# Substitutions in an antibody Fv directed at an Actinomycetes aminotransferase

Target aminotransferase: MIEIDSRGSKCPQPIIDLAQGLLRNPAEVEFRLLSDDVATWSDLTAWSRMTGHQVTASTPATFLIRRVRN

Starting Fv, with heavy (HC) and light (LC) chains each numbered sequentially: VH: QVQLVQSGAEVKKPGSSVKVSCKASGYNFSLSVFNWVRQAPGQGLEWIGQILNFINRINYNAKFQGRVTITVDKSTTTAYMELSSLRSEDTAVYFCAGLGLDDEEDDNYYWGQGTTVTVSS VL: DIQMTQSPSSLSASVGDRVTITCKASQDIRENLAWYQQKPGKAPKFLIYYGNRLDWGVPDRFSGSGSGTDFTLTISSLQPEDFATYFCQQERSNSLTFGQGTKLEIK

All structures and binding outcomes here are computed, and none has been tested experimentally.

## Trial 1: HC Leu31Arg

HC Leu31, in CDR-H1, rests against the target's Met50 and Thr51. With arginine there, predicted binding is judged far worse than that of the starting design, the first incumbent. No reliable pose emerges, suggesting that this uncharged helical patch cannot accommodate a long, charged side chain.

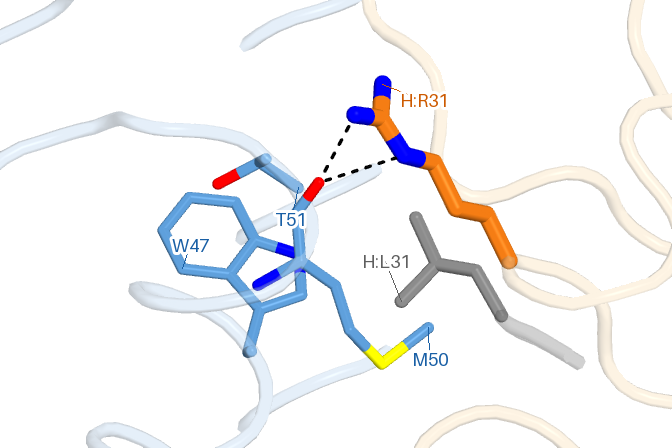
HC Leu31Arg beside target Trp47, Met50 and Thr51, with the old side chain gray, the new orange and target residues blue. The close-ups each come from a single predicted structure, whose polar contacts are dashed; a bond that most other predictions lack is treated as absent in the text.

## Trial 2: HC Asp103Pro + HC Tyr109Asp

In CDR-H3, HC Asp103 touches target Leu22, hydrogen-bonds to His53 and pairs with Arg67, while HC Tyr109 grazes target Ile16. Predicted affinity rises, and the variant becomes the incumbent. HC Pro103 packs against target Leu22 and Trp47, HC Glu104 takes over the Arg67 salt bridge, and HC Asp109 makes no lasting contact. Proline may suit this hydrophobic spot and stiffen the loop, although neither substitution is tested alone.

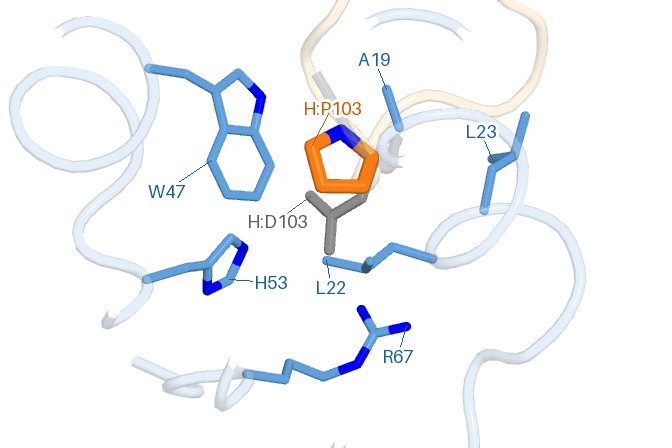
HC Asp103Pro with target Leu22, Trp47, His53 and Arg67.

## Trial 3: HC Phe54Lys + HC Leu101Pro + HC Asp106Glu

HC Phe54 (CDR-H2) lies against target Pro12, Ile15 and Asp43. HC Leu101 (CDR-H3) contacts target Ile15, Ile16 and Ala19 and forms a backbone hydrogen bond to Trp47, whereas HC Asp106 only brushes target Leu23. Modelled affinity falls steeply, and the complex cannot be placed with confidence. Replacing two central hydrophobic side chains is a plausible cause, but the individual effects are unresolved.

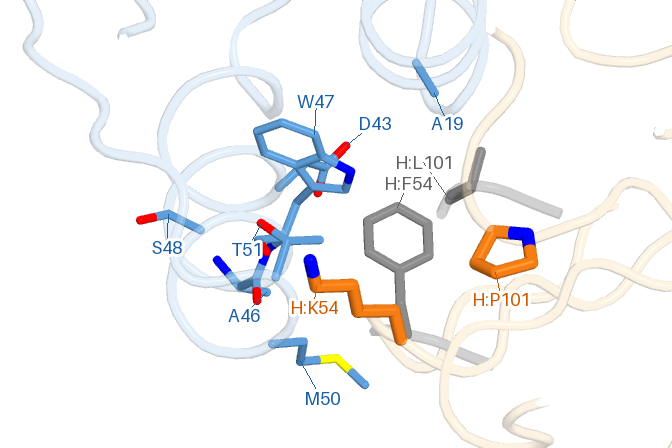
HC Leu101Pro and HC Phe54Lys, laid onto the earlier pose, near target Ala19, Asp43, Trp47 and Met50.

## Trial 4: HC Leu31Val + LC Tyr49Trp

HC Leu31 spans target Met50 and Thr51; the framework residue LC Tyr49 contacts target Gln20 and hydrogen-bonds to Arg24. The variant's predicted grip is looser than the incumbent's. The shorter valine reaches only Met50, and the tryptophan adds packing on target Gly21 but loses the hydrogen bond. Either loss could be responsible.

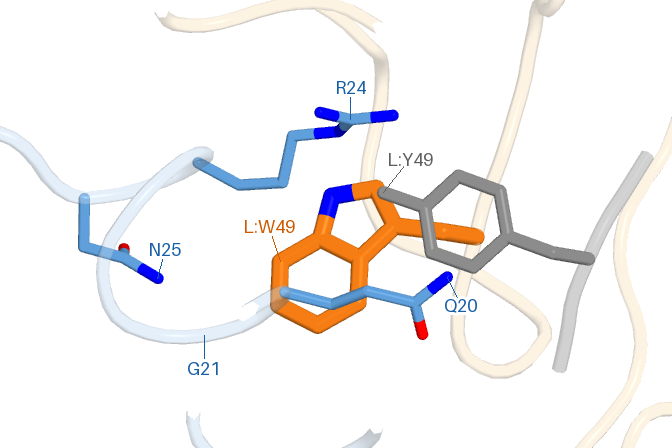
LC Tyr49Trp with target Gln20, Gly21, Arg24 and Asn25.

## Trial 5: HC Leu31Phe + LC Asn32Leu

HC Leu31 again starts on target Met50 and Thr51, and LC Asn32 (CDR-L1) skims target Ser9, Gln13 and Asp17. The pair is predicted to lose heavily on binding and yields no dependable pose. Phenylalanine may be too bulky for its site, or leucine poorly matched to polar neighbors.

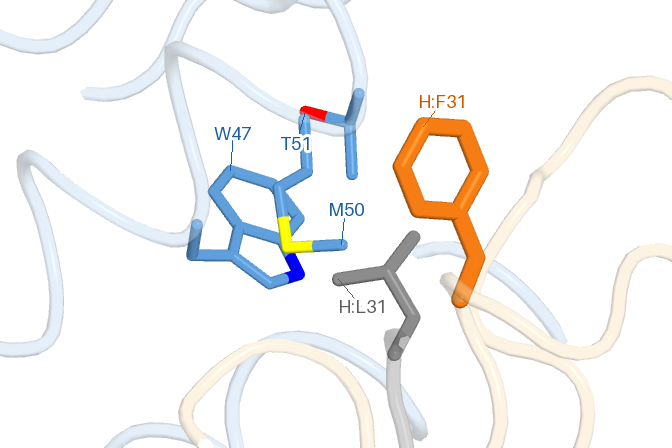
HC Leu31Phe beside target Trp47, Met50 and Thr51.

## Trial 6: LC Tyr49Arg

LC Tyr49 packs against target Gln20 and Arg24, hydrogen-bonding to the latter. Computed binding is judged better with arginine, which is carried forward. LC Tyr50 gains a hydrogen bond to target Gln20, and HC Asp107 settles against Gln20 and Leu23. However, the arginine sits near the like-charged target Arg24, which loses its salt bridge to LC Asp55. The contacts explain this result poorly; any benefit may be indirect.

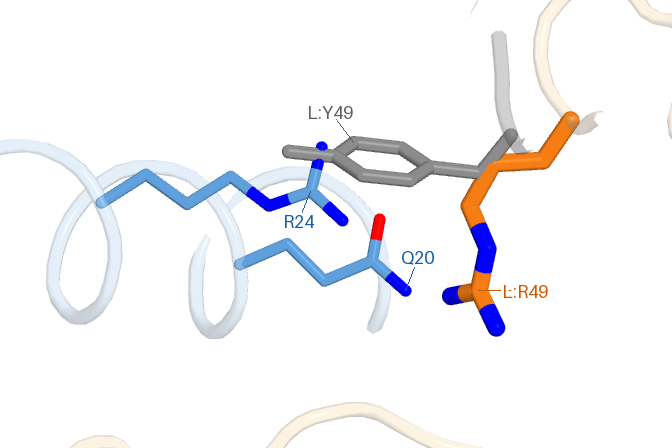
LC Tyr49Arg with target Gln20 and Arg24.

## Trial 7: HC Ser30Asn + LC Asn32Tyr + LC Arg53Tyr

HC Ser30 and LC Asn32 make only glancing contact with target Met50 and Ser9, respectively, and LC Arg53 (CDR-L2) lies near target Arg24. Predicted affinity rises sharply, and all three substitutions are retained. LC Tyr32 packs on target Gln13 and Asp17 and hydrogen-bonds to Ser9 and Asp17. LC Tyr53 packs on target Arg24, while HC Asn30 stays peripheral. Better filling of a polar site and relief of charge repulsion probably contribute, in unknown proportions.

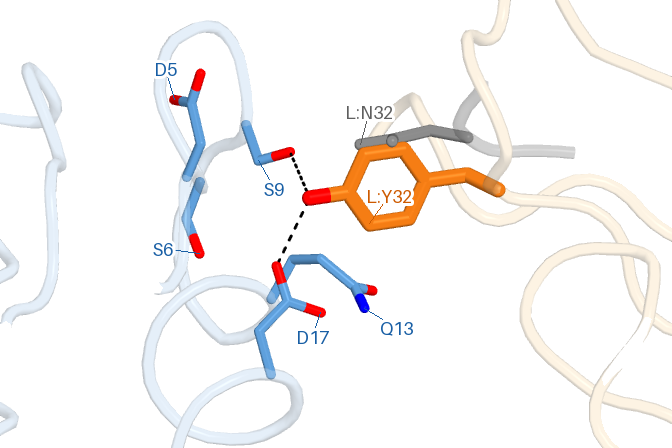
LC Asn32Tyr with target Ser9, Gln13 and Asp17.

## Trial 8: LC Arg49Tyr + LC Asn94Tyr

LC Arg49 now lies against target Gln20, near Arg24, and LC Asn94 (CDR-L3) grazes target Lys10 and Cys11. Modelled affinity drops far below the incumbent's. LC Tyr49 contacts target Arg24 instead of Gln20, and LC Tyr94 packs on Cys11 and Pro12. Meanwhile LC Tyr32 loses its bond to target Ser9 and LC Tyr50 releases Asp17, so the added rings may displace useful polar contacts.

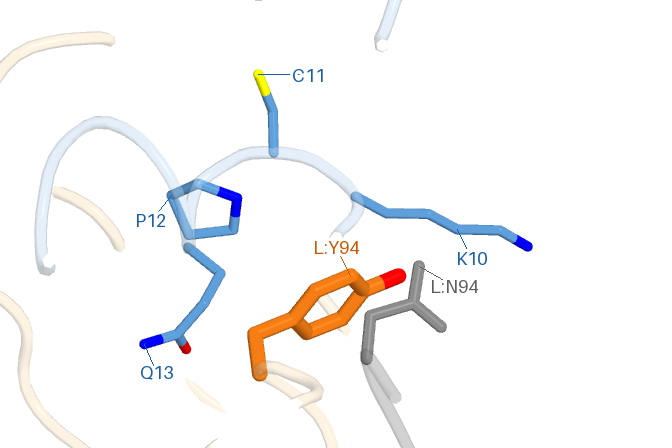
LC Asn94Tyr with target Lys10, Cys11, Pro12 and Gln13.

## Trial 9: HC Leu101Arg + LC Tyr32Asn

HC Leu101 contacts target Ile16 and, through a backbone hydrogen bond, Trp47; LC Tyr32 engages target Ser9, Gln13 and Asp17. The predicted grip is much looser, with no trustworthy pose. Earlier incumbents dock with LC Asn32, so suspicion falls chiefly on the charge introduced at a hydrophobic site, though the reversion may contribute.

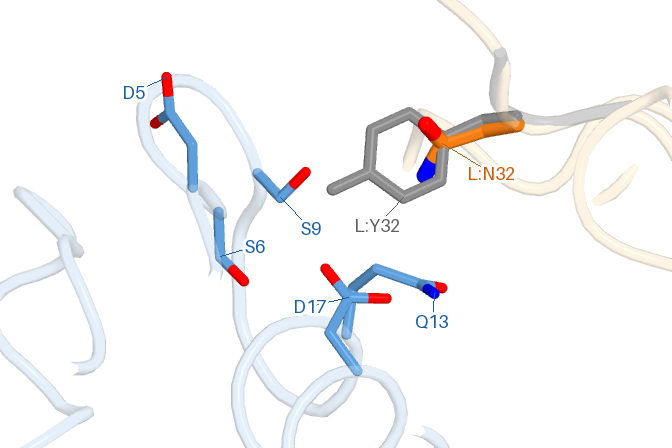
LC Tyr32Asn, laid onto the earlier pose, near target Ser9, Gln13 and Asp17.

## Trial 10: HC Phe34Val + HC Gln50Thr

HC Phe34 (CDR-H1) has no stable target contact, and HC Gln50 (CDR-H2) just reaches target Pro12. The pair likely wins on predicted binding and enters the incumbent. HC Thr50 packs on Pro12, while HC Val34 remains out of contact. Nearby, HC Val33 gains target Ile16, HC Leu52 gains Asp43, and HC Phe54 moves from Ile15 and Asp43 toward Ala46. The smaller side chains may jointly let these loops seat better.

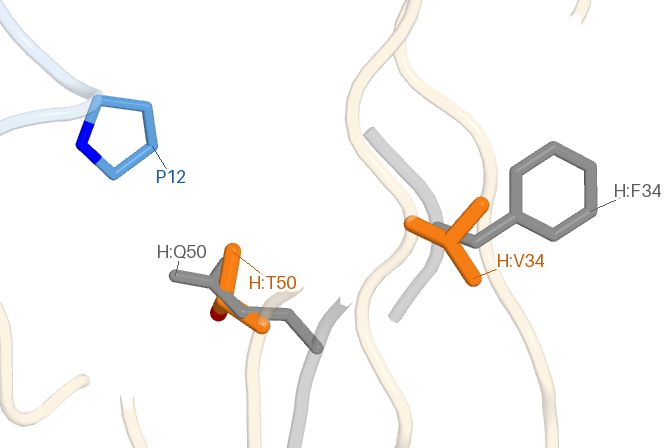
HC Gln50Thr and HC Phe34Val with target Pro12.

## Trial 11: LC Arg49Tyr + LC Asn94Tyr

The pair from trial 8 is applied to the new incumbent, in which LC Arg49 contacts target Gln20 and LC Asn94 contacts Lys10. Predicted binding is judged worse. LC Tyr49 again trades Gln20 for Arg24, and LC Tyr94 stays on Lys10. HC Val33 loses target Ile16, and HC Leu52 and HC Ile55 lose Asp43, suggesting that the disturbance spreads across the interface.

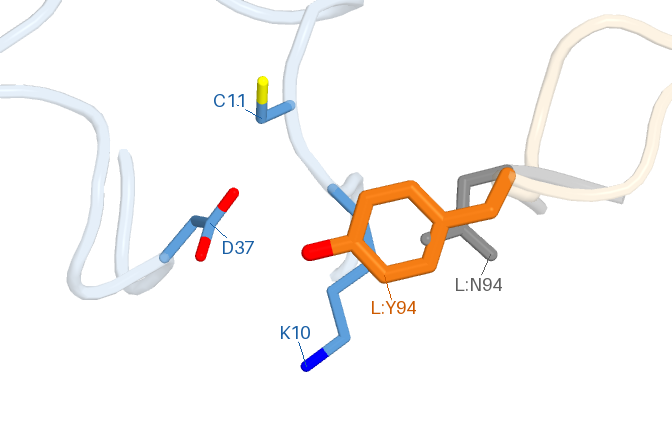
LC Asn94Tyr with target Lys10, Cys11 and Asp37.

## Trial 12: HC Glu105Ser + HC Asp107Ser

In CDR-H3, HC Glu105 brushes target Leu23 and HC Asp107 has no persistent contact. Predicted affinity stays about level, and the incumbent stands. HC Ser105 is out of contact, and HC Ser107 makes a backbone hydrogen bond to target Gln20. These two charges appear dispensable.

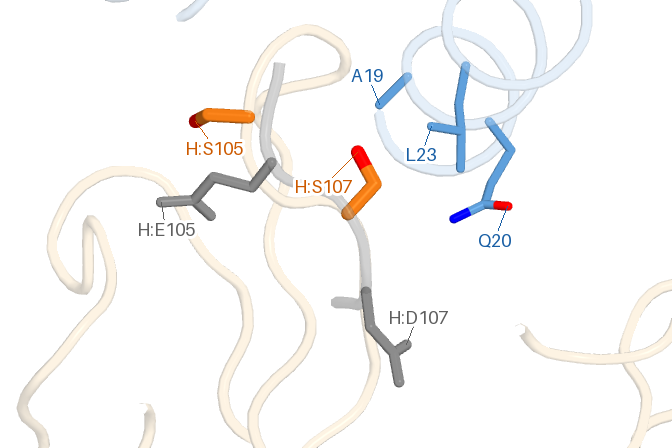
HC Asp107Ser and HC Glu105Ser, with the old binder laid onto the new pose, near target Ala19, Gln20 and Leu23.

## Trial 13: HC Leu31Asp + HC Arg57Leu

HC Leu31 covers target Met50 and Thr51, and HC Arg57 (CDR-H2) forms a salt bridge with target Asp43. Computed affinity falls markedly. The aspartate retains only Met50, the leucine contacts target Cys11 instead, and HC Leu52 and HC Ile55 also leave Asp43. Charge on an uncharged patch and loss of the ion pair could both be costly.

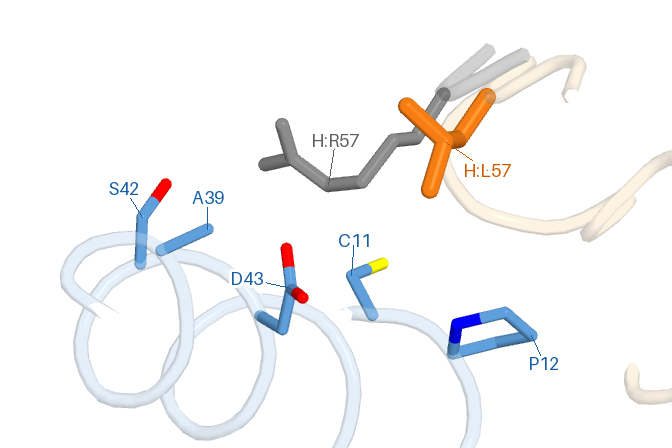
HC Arg57Leu with target Cys11, Pro12, Ser42 and Asp43.

## Trial 14: LC Tyr50His

LC Tyr50 (CDR-L2) hydrogen-bonds to target Asp17 and packs against Asp17 and Gln20. The modelled grip is looser with histidine. It hydrogen-bonds to target Gln13 and Asp17 but no longer provides the packing, and several HC contacts shift. The larger ring thus seems to matter as well as the hydrogen bond.

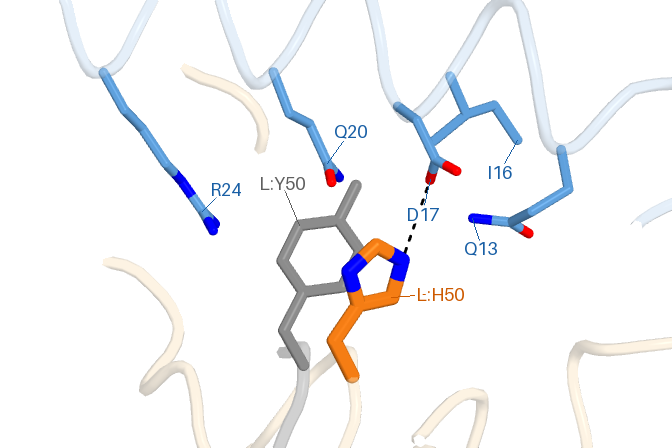
LC Tyr50His with target Gln13, Asp17 and Gln20.

## Trial 15: HC Glu105Ser + LC Glu91Ser

HC Glu105 lies lightly against target Leu23, and LC Glu91 (CDR-L3) packs on target Gln13. The variant likely ties on predicted binding and is not adopted. HC Ser105 keeps the marginal contact and LC Ser91 hydrogen-bonds to Gln13, so neither site seems to require an acid.

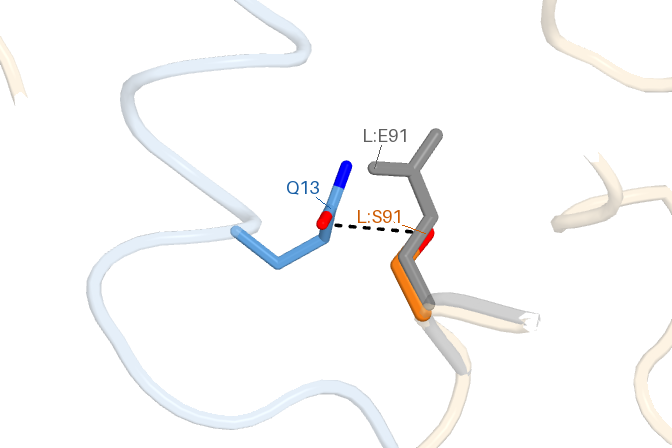
LC Glu91Ser with target Gln13.

## The preferences of the target

The best design is the incumbent from trial 10, predicted to bind far better than the start. It carries HC Ser30Asn + HC Phe34Val + HC Gln50Thr + HC Asp103Pro + HC Tyr109Asp + LC Asn32Tyr + LC Tyr49Arg + LC Arg53Tyr.

Final sequence: VH: QVQLVQSGAEVKKPGSSVKVSCKASGYNFNLSVVNWVRQAPGQGLEWIGTILNFINRINYNAKFQGRVTITVDKSTTTAYMELSSLRSEDTAVYFCAGLGLDPEEDDNDYWGQGTTVTVSS VL: DIQMTQSPSSLSASVGDRVTITCKASQDIREYLAWYQQKPGKAPKFLIRYGNYLDWGVPDRFSGSGSGTDFTLTISSLQPEDFATYFCQQERSNSLTFGQGTKLEIK

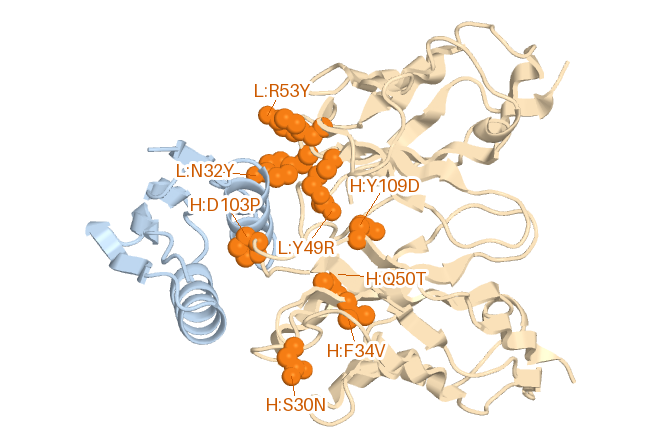
The final complex, with the target pale blue, the binder pale orange and side chains that differ from the start as orange spheres.

The predictions favor a largely hydrophobic HC surface: Leu31 on target Met50 and Thr51, Phe54 on Ala46, Trp47 and Met50, Leu101 on Ile15, Ile16 and Ala19, and Pro103 on Leu22 and Trp47. Compact HC Val33 and HC Thr50 cover target Pro12. Complementary charges flank this core, with HC Arg57 meeting target Asp43 and HC Glu104 meeting Arg67.

Along the target's polar helical face, they favor tyrosines: LC Tyr32 and LC Tyr50 both pack and hydrogen-bond at Asp17, and LC Tyr53 lies on Arg24. Arginine is preferred at LC position 49, beside target Gln20, for reasons that remain unclear. HC positions 105 and 107 and LC position 91 tolerate serine.

The predictions argue against charge at HC position 31 and histidine at LC position 50. On evidence from combined substitutions only, they also disfavor resizing HC Leu31, replacing HC Phe54, HC Arg57 or HC Leu101, and placing tyrosines at LC positions 49 and 94 together.